The target was the bacterial small ribosomal subunit protein uS9. The site combined neighbouring helices with exposed loops, and the binder was an antibody Fv, numbered sequentially along each chain. All structures and binding effects were computed, not measured.

Target: MTKTIEKESKNKEELINFKGKFIAAIGRRKTAGAQVRLYKNGAGIITINQQKISQYLPTDYLRAVVSQPLKLTGHLKDLDFSIVAKGSGKKSQAEAMRHGIARALILLDKELKPVFKPKGWLTRDSRKKERKKPGLKKARRAPQWAKR

Starting binder: VH: DVQLQESGPSLVKPSQTLSLTCSVTGDSEKVNVLSWIRKFPGNRLEYMGYVNRGGNTEYNPSLKSRISITRDTSKNQYYLDLNSVTTEDTATYYCANDRKNYWGQGTLVTVSA VL: DIVLTQSPATLSVTPGNSVSLSCRASQSVDLTLHWYQQKSHESPRLLIKFAKSRLSGIPSRFSGSGSGTDFTLSINSVETEDFGMYFCQQRSELPETFGGGTKLEIK

The heavy chain faced the target's loop residues N41 to A43, K77 and D78, while the light chain covered the helices around L72 and V115. Below, binder residues are labelled heavy or light, and unlabelled residues are the target's.

## Mutant 1

Heavy D98N, light S53R and light R91L replaced, respectively, a salt-bridge partner of K77, a hydrogen-bond partner of E111 and a positive charge near K77. Introduced together, they were a large predicted setback for binding. The pose shifted, and although light R53 paired with E111, heavy N98 had no steady partner, light L91 only grazed L72 and V115, and light K49 lost D109. The losses probably outweighed the new salt bridge.

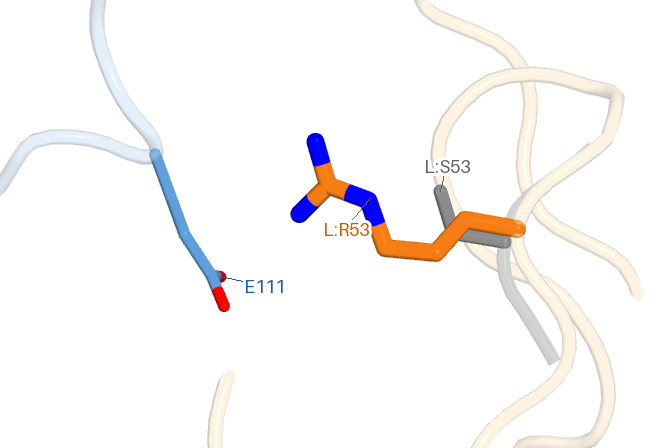
Light S53R beside E111, with the old binder overlaid on the new pose (old side chain gray, new orange, target blue). Throughout, dashed lines are the polar contacts of just the one model drawn; only those that persist from model to model count as bonds in the text.

## Mutant 2

Heavy V33Q and heavy Y50N changed residues resting on K77, while light F50Y altered the ring against T73, L112 and V115. With the binder so modified, predicted affinity fell. In a shifted pose, both heavy positions left K77 and light Y50 left T73, suggesting that added polarity suited these packing sites poorly.

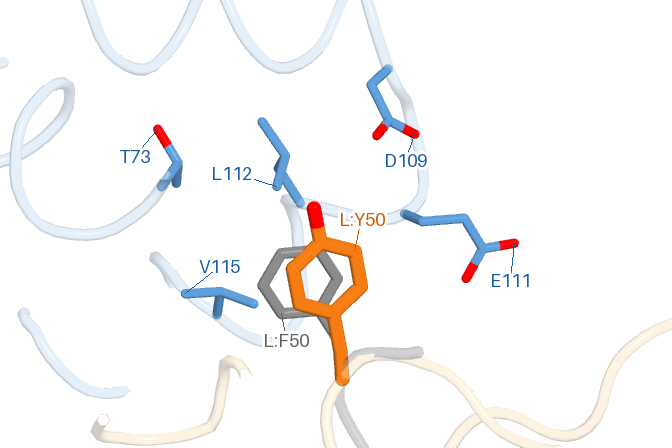
Light F50Y among T73, E111, L112 and V115.

## Mutant 3

Heavy Y50T removed the ring on K77, and heavy N52Y replaced an amide bonded to the A43 and K77 backbones. The mutant was expected to bind less tightly. Heavy Y52 took over packing against K77 as the binder moved, but apparently could not compensate for the lost hydrogen bonds.

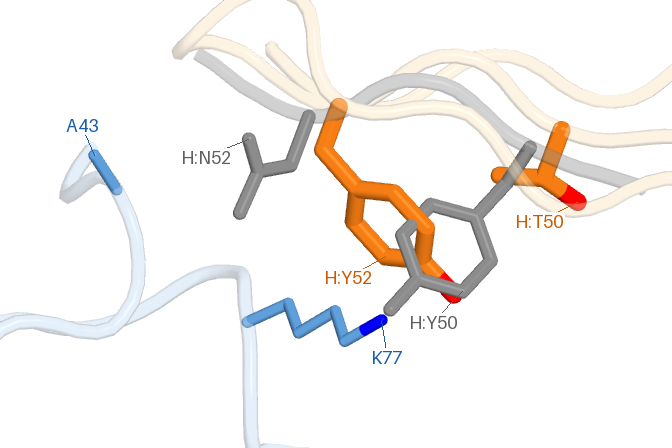
Heavy N52Y and Y50T near A43 and K77.

## Mutant 4

Heavy Y50R exchanged the same ring, alongside heavy G54A at a position grazing A43. The pair was a computed setback. Heavy R50 found no steady partner, heavy A54 brushed N41, and heavy N32 lost its backbone bonds in the altered pose. Arginine was probably a poor neighbour for positively charged K77.

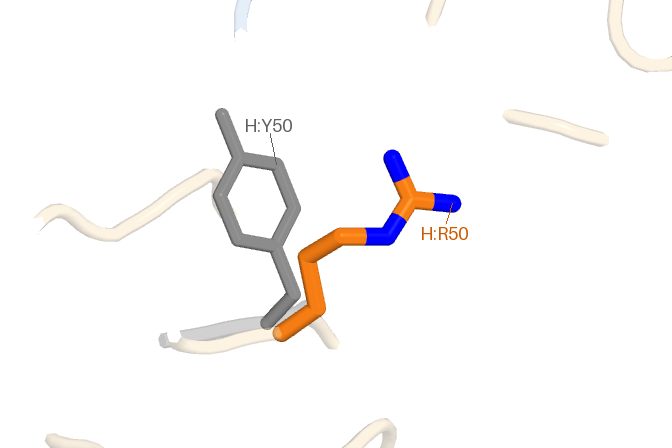
Heavy Y50R, with the old binder overlaid on the new pose and no target residue near enough to draw.

## Mutant 5

Heavy R99L, light T32L and light S92K changed, respectively, a residue without steady contacts, one bonded to the L72 backbone and one skimming K71. Modelled affinity fell sharply. The binder could not be placed reliably, so I can only suspect the missing threonine hydroxyl or the new positive charge near K71.

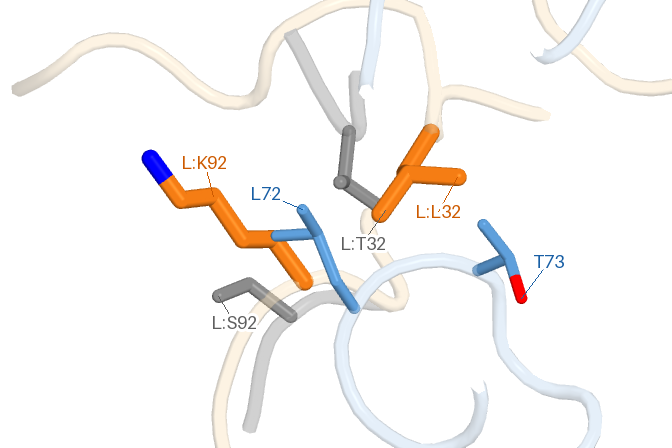
Light T32L and S92K near L72 and T73.

## Mutant 6

Heavy N52M removed the amide holding the A43 and K77 backbones, and light S92D changed the serine beside K71. The mutant was expected to bind far less tightly. No dependable pose emerged; one plausible cause was that methionine cannot reproduce those hydrogen bonds.

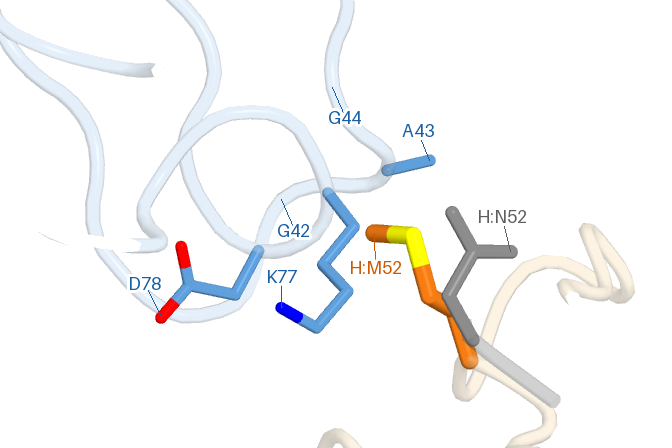
Heavy N52M overlaid on the earlier pose, near G42, A43, K77 and D78.

## Mutant 7

Heavy V33L enlarged a residue against K77 and D78, light S53A removed a hydroxyl bonded to E111, and light S92I replaced the serine beside K71. Together they were a predicted improvement and became the baseline.

Light I92 now packed against L72, while heavy L33 kept K77 and light A53 still touched E111. In the shifted pose, heavy R99 reached D78 and heavy K100 bonded to N41. Heavy D98 lost its K77 salt bridge, evidently a dispensable one, but also escaped the like charge of D78, as light R91 did that of K77. Added packing and reduced repulsion may both have helped, though no substitution was tested alone.

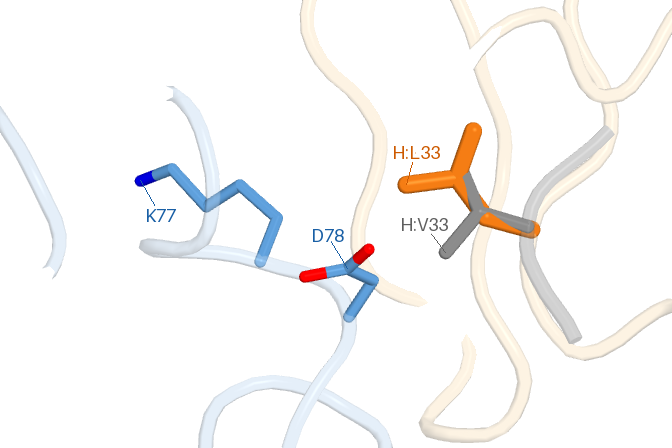
Heavy V33L beside K77 and D78, with the old binder overlaid on the new pose.

## Mutant 8

Heavy N52P and heavy R53M replaced residues that between them bonded to the N41, A43 and K77 backbones. Predicted affinity dropped steeply. Heavy P52 lay against D78 and heavy M53 against N41, but the pose moved and heavy N32 lost its backbone bonds too. Nonpolar contact seemed a poor substitute for hydrogen bonding along these loops.

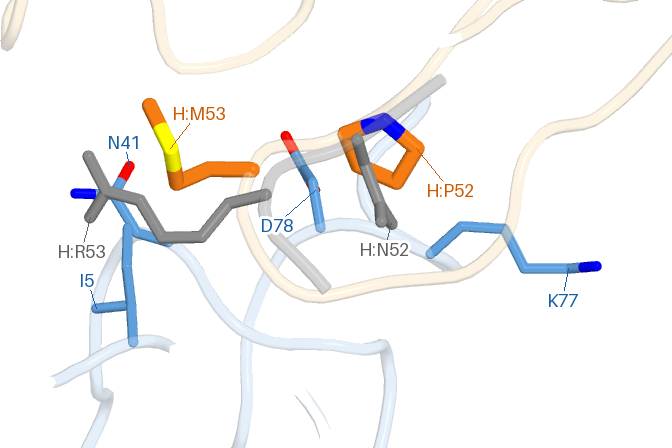
Heavy N52P and R53M near N41, K77 and D78, with the old binder overlaid on the new pose.

## Mutant 9

Heavy N32G removed an amide bonded to the G42 and D78 backbones, heavy K100Y replaced a partner of N41, and light L31M changed the residue on P114 and V115. Weaker binding was expected. Heavy G32 and light M31 made only glancing contact, heavy Y100 made no steady one, and heavy R53 lost its bond to N41. The looser hold on that loop was the likely cost.

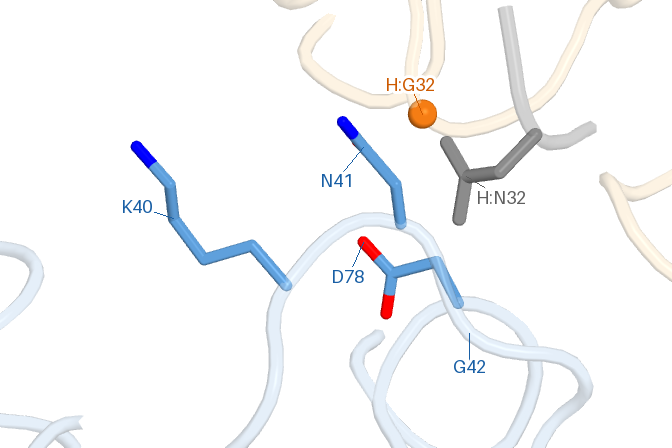
Heavy N32G near N41, G42 and D78.

## Mutant 10

Heavy R99K shortened a residue that bonded to the G74 backbone and lay against D78, while heavy K100Y again replaced the partner of N41. This was a large predicted setback. The binder shifted, neither new residue held a contact, and heavy D98 again approached D78. Keeping the charge at heavy 99 seemed insufficient, perhaps because lysine lacks arginine's reach and hydrogen-bond geometry.

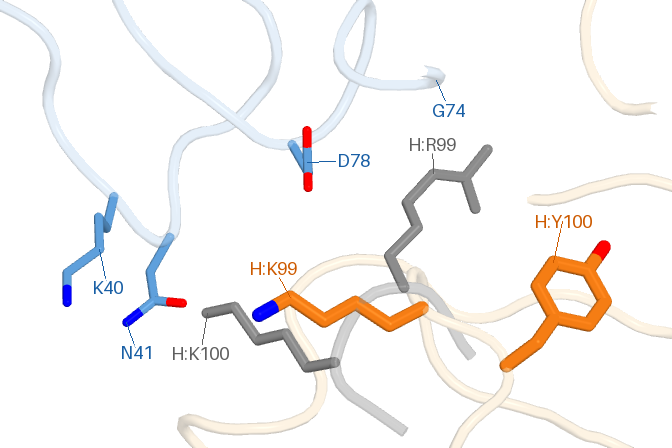
Heavy R99K and K100Y near N41, G74 and D78.

## Mutant 11

Heavy E29D changed a residue grazing N41, heavy R99N the partner of G74, and light D30G an aspartate touching L72 and paired with K119. Computed affinity fell far below the baseline. Heavy D29 remained marginal, heavy N99 merely brushed D78, and light G30 lost both contacts. Losing either the G74 bond or the K119 salt bridge could have contributed.

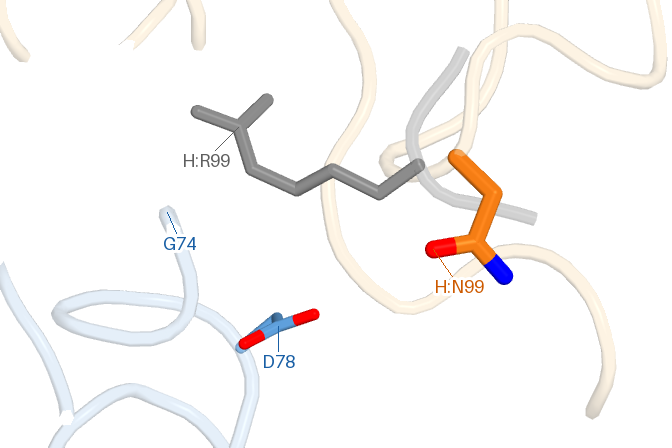
Heavy R99N near G74 and D78.

## Mutant 12

Light L31M changed the residue on P114 and V115, and light T32N one that touched T73 and bonded to the L72 backbone. The mutant was expected to bind more tightly and became the baseline. Methionine kept the packing and asparagine the backbone bond, while heavy L33 replaced heavy R99 against D78. These modest changes did not clearly explain the gain. Light L31M had also appeared in mutant 9, so the heavy substitutions there looked the likelier culprits.

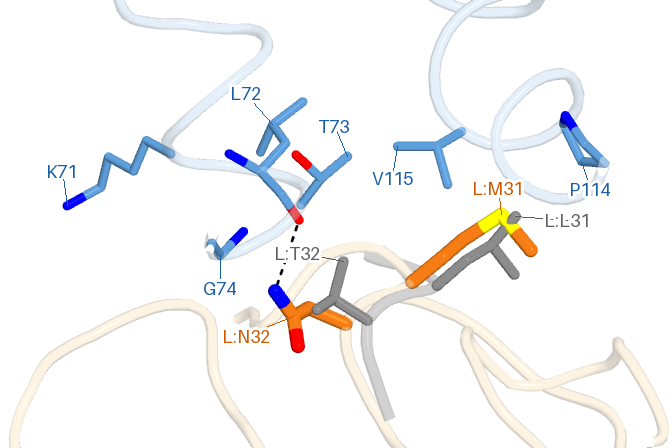
Light T32N and L31M near L72, T73, P114 and V115.

## Mutant 13

Heavy Y50G deleted the ring on K77, and light I92E put a charge where isoleucine lay against K71 and L72. The pair was a severe predicted setback. No reliable complex was obtained, possibly because both chains gave up nonpolar packing at once.

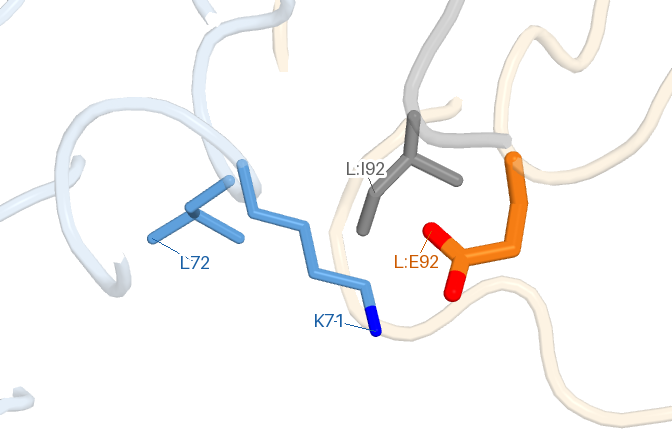
Light I92E beside K71 and L72.

## Mutant 14

Heavy N32G and heavy R53Y replaced partners of the N41, G42 and D78 backbones, while light I92P changed the residue on K71 and L72. Predicted affinity fell sharply. Heavy Y53 packed against N41 and G42 without hydrogen bonding, and heavy G32 and light P92 scarcely reached the target. Lost backbone bonds and lost packing probably added up.

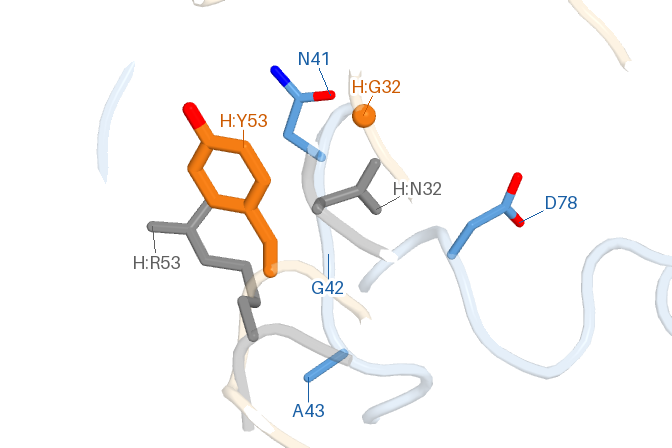
Heavy R53Y and N32G near N41, G42, A43 and D78.

## What the target favored

The best design was mutant 12, carrying heavy V33L and light L31M, T32N, S53A and S92I. Its interface was modelled with confidence, and it was predicted to bind far better than the start.

Final binder: VH: DVQLQESGPSLVKPSQTLSLTCSVTGDSEKVNLLSWIRKFPGNRLEYMGYVNRGGNTEYNPSLKSRISITRDTSKNQYYLDLNSVTTEDTATYYCANDRKNYWGQGTLVTVSA VL: DIVLTQSPATLSVTPGNSVSLSCRASQSVDMNLHWYQQKSHESPRLLIKFAKARLSGIPSRFSGSGSGTDFTLSINSVETEDFGMYFCQQRIELPETFGGGTKLEIK

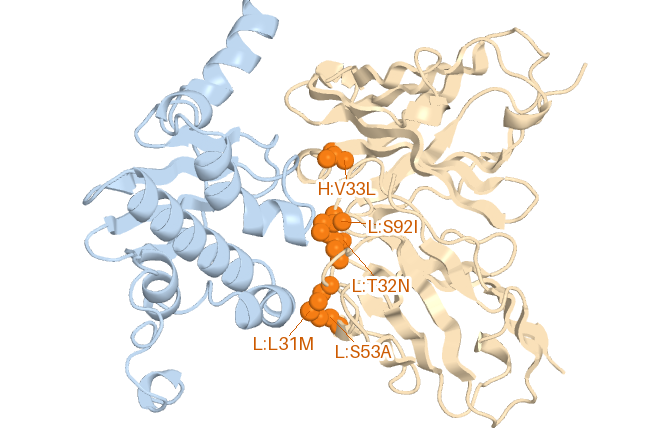
The final complex, with the target pale blue, the binder pale orange and side chains changed from the start as orange spheres.

Because substitutions came in groups, individual roles remained inferences. Along the target's loops, the predictions favored hydrogen-bond donors: asparagine at heavy 32 and 52 and arginine at heavy 53 and 99 for exposed backbone, with heavy K100 for N41. K77 was best accommodated by heavy L33 and the ring of heavy Y50, with heavy E58 meeting its charge.

On the helices, they favored nonpolar side chains at light 31, 50 and 92, tolerated a small alanine at light 53, and kept a donor at light 32 for the L72 backbone. Light D30 and light K49 supplied opposite charges for K119 and D109.

The predictions argued against trading backbone hydrogen bonds for hydrophobic bulk, removing the heavy Y50 ring, putting a charge at light 92, or bringing like charges close to K77 and D78.